# Editing a nanobody against a DPANN acylphosphatase

The target is an acylphosphatase from the DPANN group.

Target sequence: MKSVKLIITGDVTLVGFRYFIRENAIKLNLKGYVRNIQDKVEVIFEGQEENVNKMIELCKKGPTFSKVTNVEINELNSQGFTTFEIR

Starting nanobody, numbered sequentially along the chain: QVQLQESGGGLVQAGGSLRLSCAASGRTSDILATGWFRQAPGKEREFVAAINRNGSGTNYADSVKGRFTISRDNAKNTVYLQMNSLKPEDTAVYYCAALTLNPSGRLELYWGQGTQVTVSS

Computed backbone of the complex, before any changes:
């Protein structure tokens, strides 16, 4: 079980990034949430380490129209999320 | 369902300008962002520019920054690509693409048929 917080910087808001993350979190059985904070995307997700690592790589790429310039990664203790939400 | 129709391509001399249009029809309220890709012969399709629904967010490939401007006219459901200071390396088929969010929360990507831009030296 691995839990992480990402802060994603770039041209990342209003291009479907939150929905991209939710779709992939569901596919990878990851729980947590995603939200826009000003011009950045914050996401917290937890689950099996292999799938957490896959999600990190997906977030570095982003959806078709995004341009990711930085991903800040912080490992967390398990938070106990049971769903994945867009906030 | 969204349909996209590109127009405005053609032949232009280096240093010249063209304006491409992408008219959207169908469920245009589902569109989150619209943009342009291009594909030269023998090369992969590459991102050119994108604009979000409200027009406040734009994104450009480094190779076109300062020369190309993307804009939108919401009343016409049309996105424009103003291409200035064109170079022979801008020669490609230009494709409009729209990223949509359907009512069930699923992302979908729709493509136009493409419009040829040829820049002669």
């Amino acid at each position: 079980m691995k839990s992480v917080k990402l802060i994603i910087t770039g041209d990342v808001t209003l291009v479907g990034f939150r929905y991209f993350i939710r779709e992939n979190a569901i596919k990878l059985n990851l729980k947590g949430y995603v939200r826009n904070i000003q011009d950045k995307v914050e996401v917290i997700f937890e689950g099996q380490e292999e799938n957490v690592n896959k999600m990190i790589e997906l977030c570095k790429k982003g959806p078709t129209f995004s341009k990711v310039t930085n991903v800040e990664i912080n490992e967390l203790n398990s938070q106990g999320f049971t769903t994945f939400e867009i906030r | 369902q969204v349909q996209l129709q590109e127009s405005g391509g053609g032949l232009v001399q280096a240093g010249g300008s063209l304006r491409l249009s992408c008219a959207a029809s169908g469920r245009t309220s589902d569109i989150l962002a619209t943009g342009w890709f291009r594909q030269a012969p023998g090369k992969e399709r590459e991102f050119v520019a994108a604009i979000n629904r409200n027009g406040s967010g734009t994104n450009y490939a480094d190779s076109v920054k300062g020369r190309f401007t993307i804009s939108r006219d919401n009343a016409k459901n049309t996105v424009y690509l103003q291409m200035n200071s064109l170079k022979p390396e801008d020669t490609a088929v230009y494709y409009c693409a729209a990223l949509t969010l359907n009512p069930s929360g699923r992302l979908e990507l729709y493509w136009g048929q493409g419009t040829q831009v040829t820049v002669s030296s």

All structures and effects described here are computed predictions, not measurements.

## Leu99Ser and Leu107Ala

What happens when two CDR3 leucines are shortened?

Prediction: The modelled interaction gets weaker, so the starting nanobody remains the working design. Leu99 rests against target Phe65, while Leu107 lies against target Tyr19, Phe20 and Glu23. The variant has no reliable pose, but smaller side chains probably leave these aromatic surfaces less well covered.

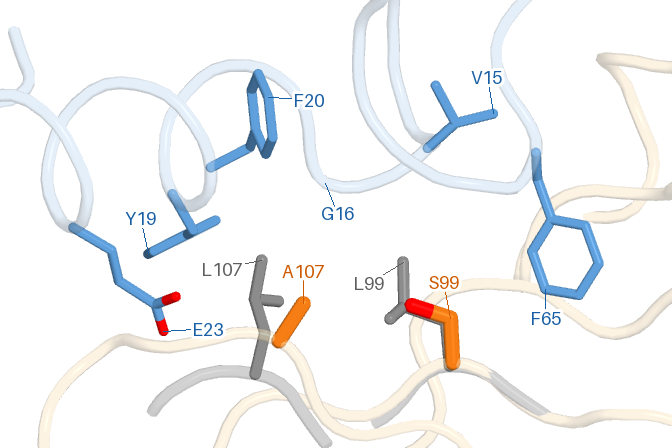
Leu99Ser and Leu107Ala overlaid on the earlier pose near target Tyr19, Phe20 and Phe65, with old side chains gray, new ones orange and target residues blue. Only one of the repeated predictions is pictured each time, with dashes for its possible hydrogen bonds; a bond that most other predictions lack is treated as absent in the text.

## Gly35Glu and Leu99Met

How does a glutamate in CDR1 fare alongside a methionine in CDR3?

Prediction: The variant ranks far worse. Originally, Gly35 just grazes target Phe65 and Leu99 presses against it. The new pose is uncertain. A charged side chain may be unwelcome beside that nonpolar ring, though the methionine could also be responsible.

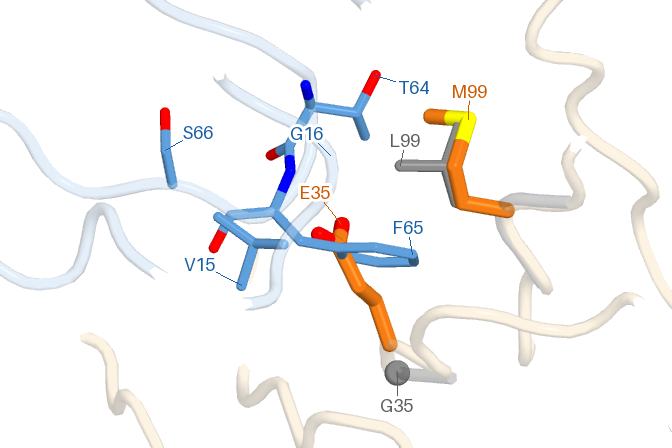
Gly35Glu and Leu99Met overlaid on the earlier pose near target Thr64 and Phe65.

## Ser104Arg

Does a long, positively charged side chain at this CDR3 position matter?

Prediction: The effect is neutral, and the edit is not kept. Neither serine nor arginine contacts the target consistently, so the added charge apparently finds no partner.

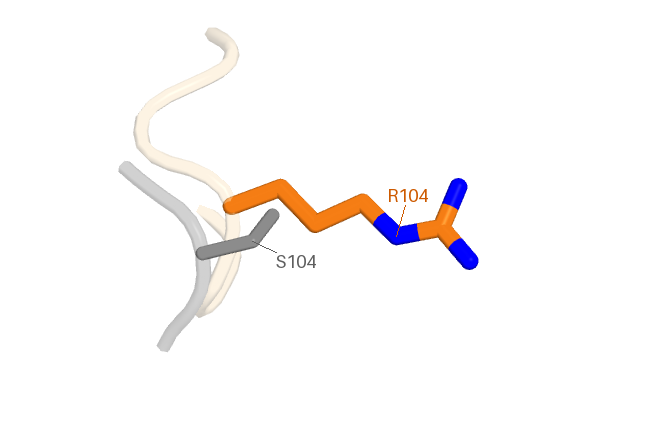
Ser104Arg, with no target residue near enough to be drawn.

## Gly105Leu and Arg106Tyr

What follows from placing leucine and tyrosine side by side in CDR3?

Prediction: The pair is expected to enhance affinity and joins the working design. Gly105 only brushes target Arg22 and Glu23, and Arg106 only brushes Glu23. Now Leu105 sits against target Tyr19, and Tyr106 against Glu23.

Better coverage of this target helix seems to outweigh losses elsewhere: binder Asn59 gives up its contact with target Asp11 and its hydrogen bond to the Phe65 backbone, and binder Asp62 loses a salt bridge to target Lys67. Neither edit can be credited separately.

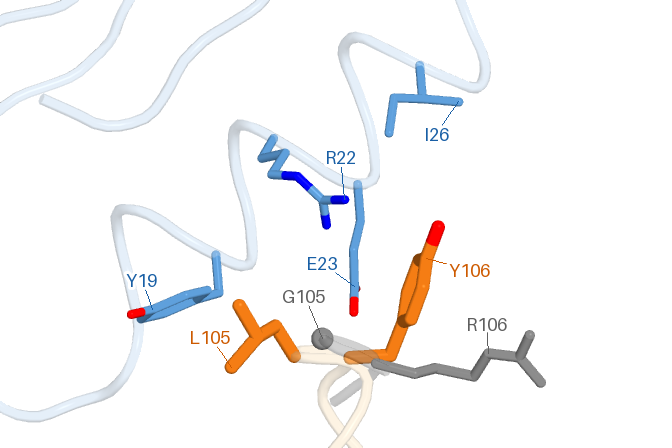
Gly105Leu and Arg106Tyr beside target Tyr19, Arg22 and Glu23.

## Leu32Phe, Ala98His, Leu101Phe and Leu107Met

How does the nanobody respond to three new rings and a methionine across CDR1 and CDR3?

Prediction: The effect is strongly negative. In the working design, Leu32 skims the target's Leu14–Gly16 loop, Ala98 skims target Phe65, and Leu101 and Leu107 both meet target Tyr19. The extra bulk may crowd the interface, but without a dependable pose the cause stays open.

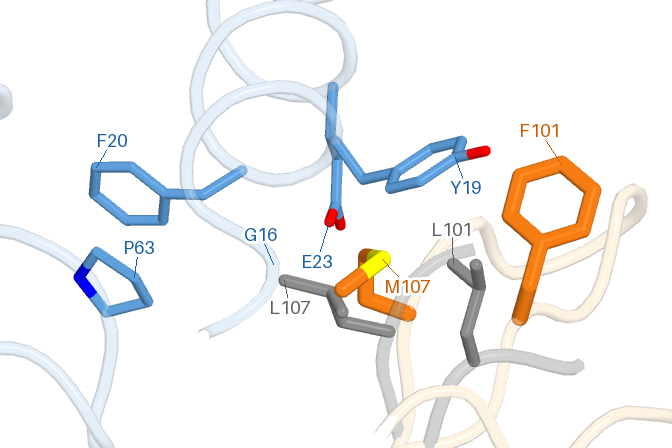
Leu101Phe and Leu107Met near target Tyr19, Phe20 and Glu23.

## Leu32Ile, Asn59Phe, Leu101Ile and Leu105Val

What if three leucines become beta-branched and CDR2 gains a phenylalanine?

Prediction: The modelled interaction gets much weaker. Ile32 remains peripheral, Ile101 and Val105 still meet target Tyr19, and Val105 adds target Arg22. Phe59 contacts target Asp11 and Val15 where Asn59 contacted Lys67, and the binder's Asp62 salt bridge returns. These contacts do not explain the drop.

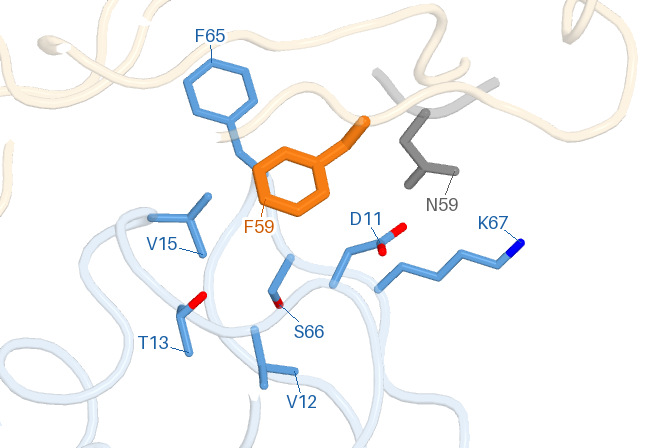
Asn59Phe among target Asp11, Val15, Phe65 and Lys67.

## Asn59Gln

What does lengthening this CDR2 amide by one carbon do?

Prediction: The variant ranks about the same, and Asn59 stays. Glutamine trades contact with target Lys67 for contact with Asp11 and a hydrogen bond to the target's Phe65 backbone. A new hydrogen bond need not bring a net gain, perhaps because it replaces bonds to water.

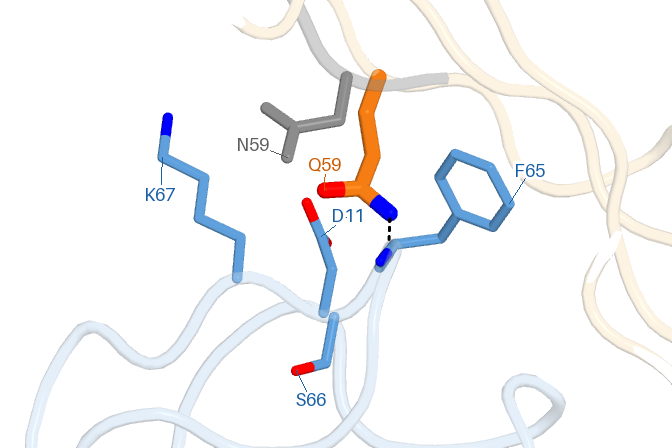
Asn59Gln near target Asp11, Phe65 and Lys67.

## Ala33Lys, Gly35Asn, Asn54Leu and Leu107Ala

How do two polar side chains in CDR1 combine with a CDR2 leucine and a CDR3 alanine?

Prediction: These edits are expected to reduce affinity sharply, and no trustworthy pose emerges. Ala33 and Gly35 border target Phe65, where polar groups may be costly to bury, while Asn54 lies at the fringe near target Leu14. Shortening Leu107 probably also sacrifices contact with target Tyr19 and Phe20.

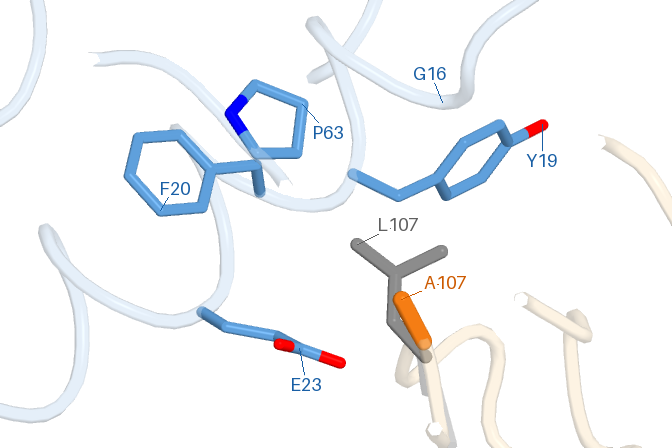
Leu107Ala overlaid on the earlier pose beside target Tyr19, Phe20 and Glu23.

## Ala33Val

What is the effect of two extra methyl groups at this CDR1 position?

Prediction: The edit improves modelled binding and is carried forward. Alanine contacts only target Phe65, whereas valine reaches both Phe65 and Val15, plausibly filling a small hydrophobic gap. Binder Asn59 also leaves target Lys67 and hydrogen-bonds to Asp11, and binder Lys65 no longer sits near the like charge of Lys67.

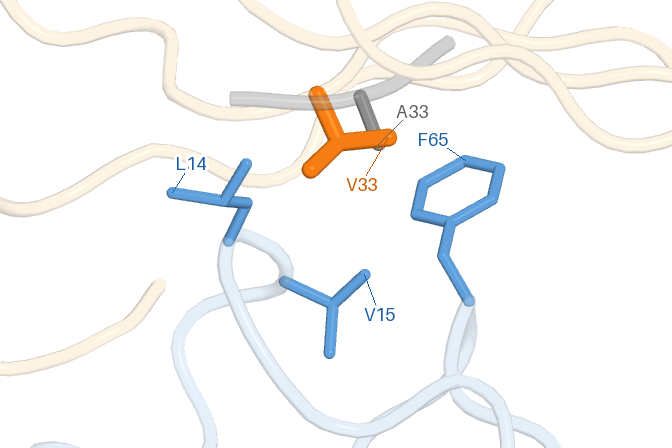
Ala33Val beside target Leu14, Val15 and Phe65.

## Asn59Arg, Leu105Val, Tyr106Asn and Leu109Tyr

How does an arginine in CDR2 fare together with three CDR3 edits?

Prediction: The variant ranks far worse. Arg59 forms a salt bridge with target Asp11, contacts Val15 and hydrogen-bonds to the Phe65 backbone. Val105 and Tyr109 keep their predecessors' target partners, Tyr19 and Thr64. However, Asn106 lacks the tyrosine's contact with target Glu23, and binder Leu107 loses its backbone hydrogen bond to that residue. A looser hold on the helix may outweigh the new salt bridge.

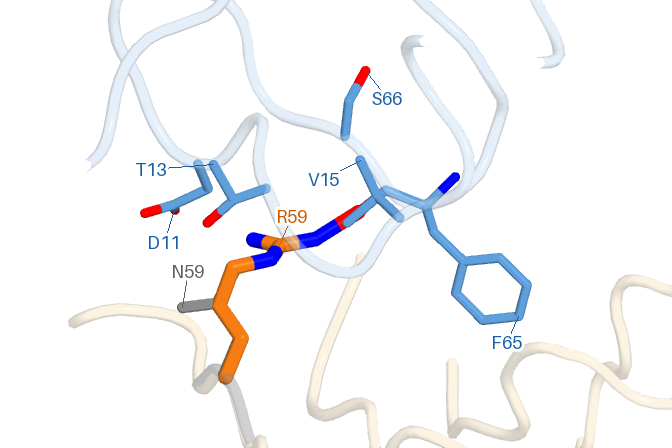
Asn59Arg near target Asp11, Val15 and Phe65, with the old binder overlaid on the new pose.

## Leu32Phe and Leu107Phe

What happens when one leucine in CDR1 and another in CDR3 become aromatic?

Prediction: The pair greatly impairs modelled binding and leaves the pose unresolved. Leu32 only grazes target Gly16, while Leu107 fits against target Tyr19 and Phe20. Phenylalanine is also hydrophobic, but its broad, rigid ring may not fit at one or both sites.

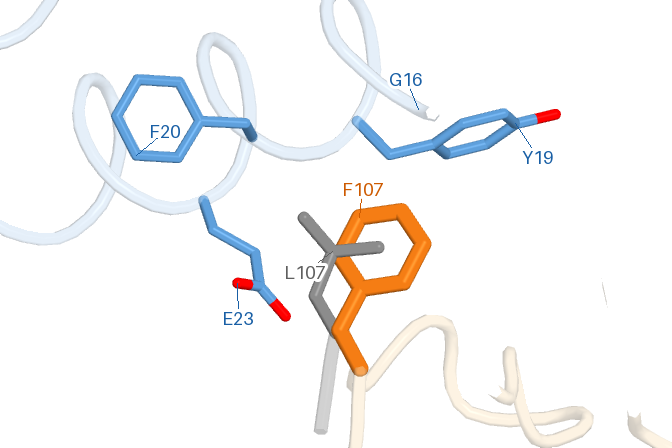
Leu107Phe near target Tyr19, Phe20 and Glu23.

## Leu107Ile

Does it matter where this CDR3 side chain branches?

Prediction: The effect is negative, so leucine stays. Isoleucine preserves the contacts with target Tyr19 and Phe20 and the backbone hydrogen bond to Glu23. Binder Ala97 and Trp111 even gain contacts with target Phe65 and Thr64, respectively. No lost contact accounts for the result, which suggests that leucine's exact shape matters.

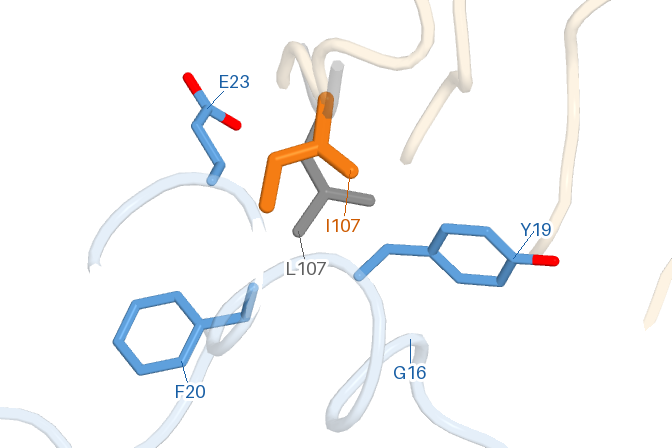
Leu107Ile against target Tyr19, Phe20 and Glu23.

## Gly35Leu, Ser56Pro, Tyr106Ser and Leu109Phe

What comes of these four edits, spread over all three CDRs?

Prediction: The modelled interaction gets far weaker, with no settled pose. Gly35 lies near target Phe65 and Leu109 against target Thr64, so enlarging them may crowd that loop. Serine probably cannot replace Tyr106 against target Glu23. Ser56 has no lasting target contact, though proline could reshape CDR2.

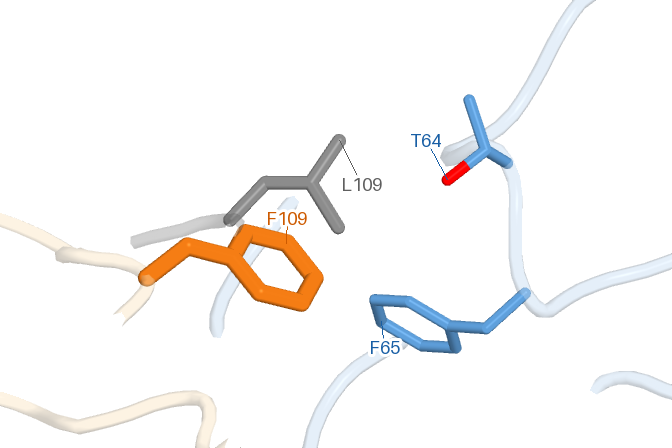
Leu109Phe beside target Thr64 and Phe65.

## Val33Pro and Asn52Pro

How does the design take a proline in each of CDR1 and CDR2?

Prediction: The pair is expected to reduce affinity. Pro33 retains valine's contacts with target Val15 and Phe65, Pro52 meets target Leu14 more fully than asparagine does, and binder Asn59 settles against target Asp11. Since contacts are preserved or gained, the cost may lie in proline's restricted backbone and missing amide hydrogen.

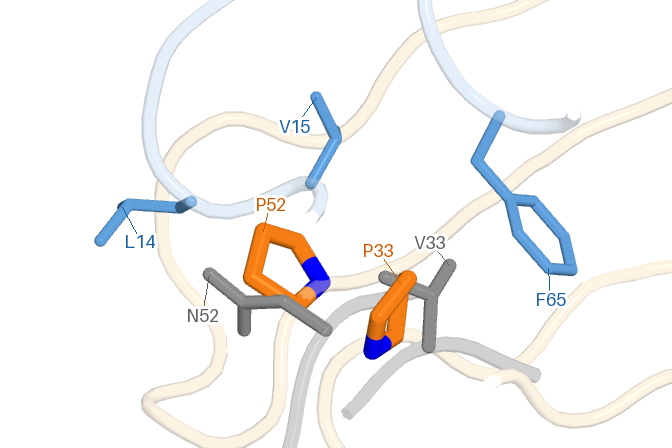
Val33Pro and Asn52Pro near target Leu14, Val15 and Phe65.

## Thr100Ser

What does removing a methyl group from this CDR3 residue do?

Prediction: Modelled binding is essentially unchanged, and the working design keeps threonine. Neither residue engages the target steadily. The hydrogen bond from binder Asn59 to target Asp11 disappears at no evident cost.

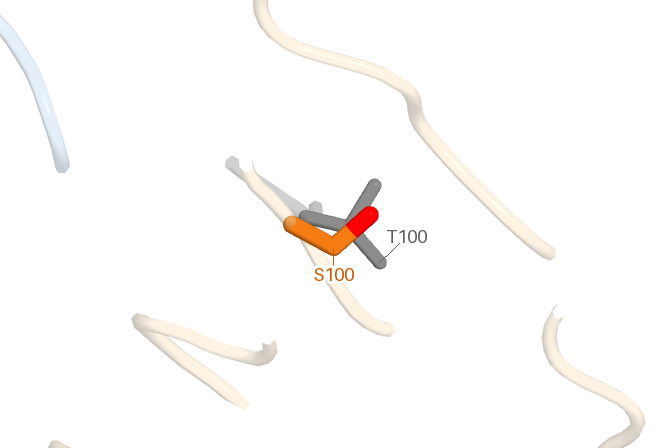
Thr100Ser, with no target residue within drawing range.

## Ala50Gly

What happens when this CDR2 residue loses its side chain?

Prediction: The variant ranks level with the working design and is not adopted. Alanine rests on target Phe65, which glycine hardly reaches. Binder Asp62 regains its salt bridge to target Lys67, while Asn59 loses its bond to target Asp11. The methyl group seems dispensable, perhaps because other side chains still surround the ring.

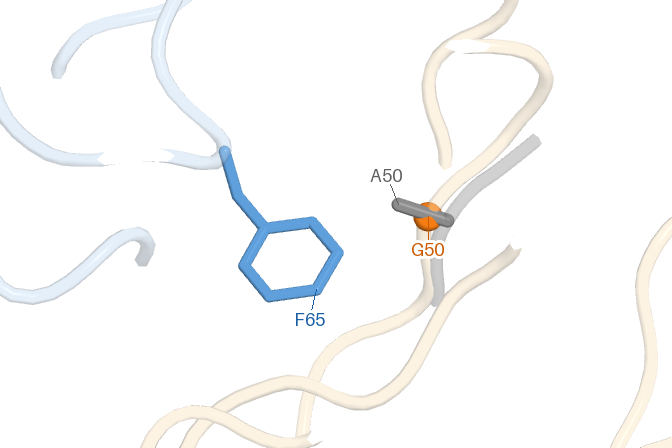
Ala50Gly next to target Phe65.

## Leu99Asp

How does an acid of similar shape compare with this CDR3 leucine?

Prediction: The edit impairs modelled binding. Aspartate still contacts target Phe65, but an aromatic ring offers a carboxylate little compensation for lost water. This single edit suggests that position 99 needs hydrophobic character as well as contact.

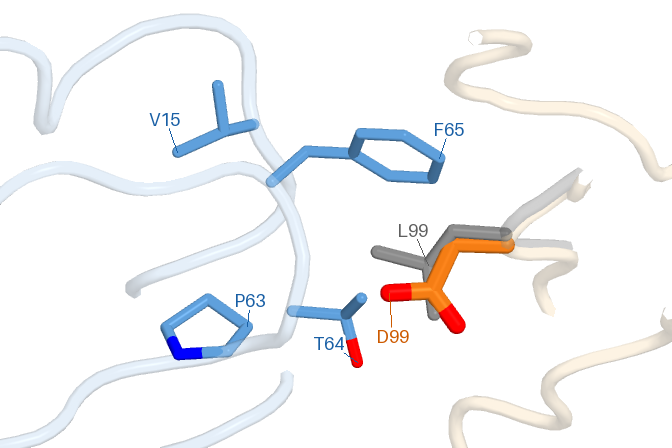
Leu99Asp near target Val15, Pro63 and Phe65.

## Asn59His, Thr100Ser, Pro103Ala and Ser104Arg

What results from a histidine in CDR2 combined with three CDR3 edits?

Prediction: The modelled interaction gets stronger, and all four edits enter the working design. In place of asparagine's hydrogen bond to target Asp11, His59 lies against Asp11 and Val15 and hydrogen-bonds to the Phe65 backbone. Binder Asp62 pairs with target Lys67 again, and Ala97 contacts target Phe65.

Positions 100 and 103 stay clear of the target, and 104 only brushes target Arg22 before and after. Thr100Ser and Ser104Arg were each neutral in earlier designs, making histidine a plausible contributor, but no variant separates it from Pro103Ala.

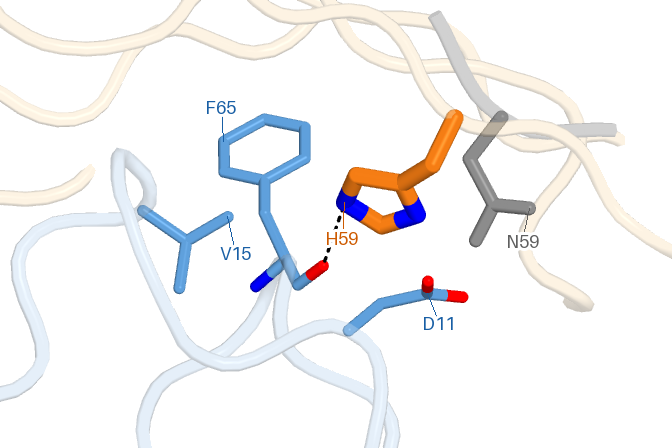
Asn59His beside target Asp11, Val15 and Phe65.

## What this target wants from a binder

The best design overall ranks far better than the start and has a confidently predicted interface. It carries Ala33Val, Asn59His, Thr100Ser, Pro103Ala, Ser104Arg, Gly105Leu and Arg106Tyr.

Final nanobody: QVQLQESGGGLVQAGGSLRLSCAASGRTSDILVTGWFRQAPGKEREFVAAINRNGSGTHYADSVKGRFTISRDNAKNTVYLQMNSLKPEDTAVYYCAALSLNARLYLELYWGQGTQVTVSS

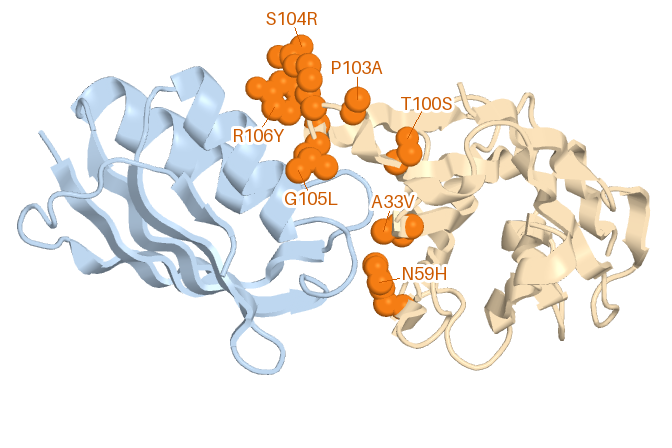
The whole final complex, with the target pale blue, the binder pale orange and side chains that differ from the start as orange spheres.

The predictions favor a hydrophobic pocket around target Phe65, formed by binder Val33, Phe37, Phe47, Ala50, Ala97 and Leu99, with Leu109 against neighboring target Thr64. Valine is preferred to alanine at 33, and leucine to aspartate at 99, while 50 tolerates glycine.

On the target helix, they favor leucine over isoleucine at binder position 107, covering Tyr19 and Phe20 while its backbone bonds to Glu23. Binder Leu32 and Leu101 also meet Tyr19, and Tyr106 lies against Glu23. Leu105 and Tyr106 are favored as a pair, although Leu105 is not among the final design's firm contacts.

At the polar edge, the best design places His59 against target Asp11 and Val15 and pairs Asp62 with target Lys67, though such contacts alone do not guarantee a predicted gain.

The predictions argue against charge beside target Phe65, replacing binder Leu107, and paired prolines at 33 and 52. Enlarging binder Gly35 or putting phenylalanine at 32 also looks risky, although both appear only in combination with other edits.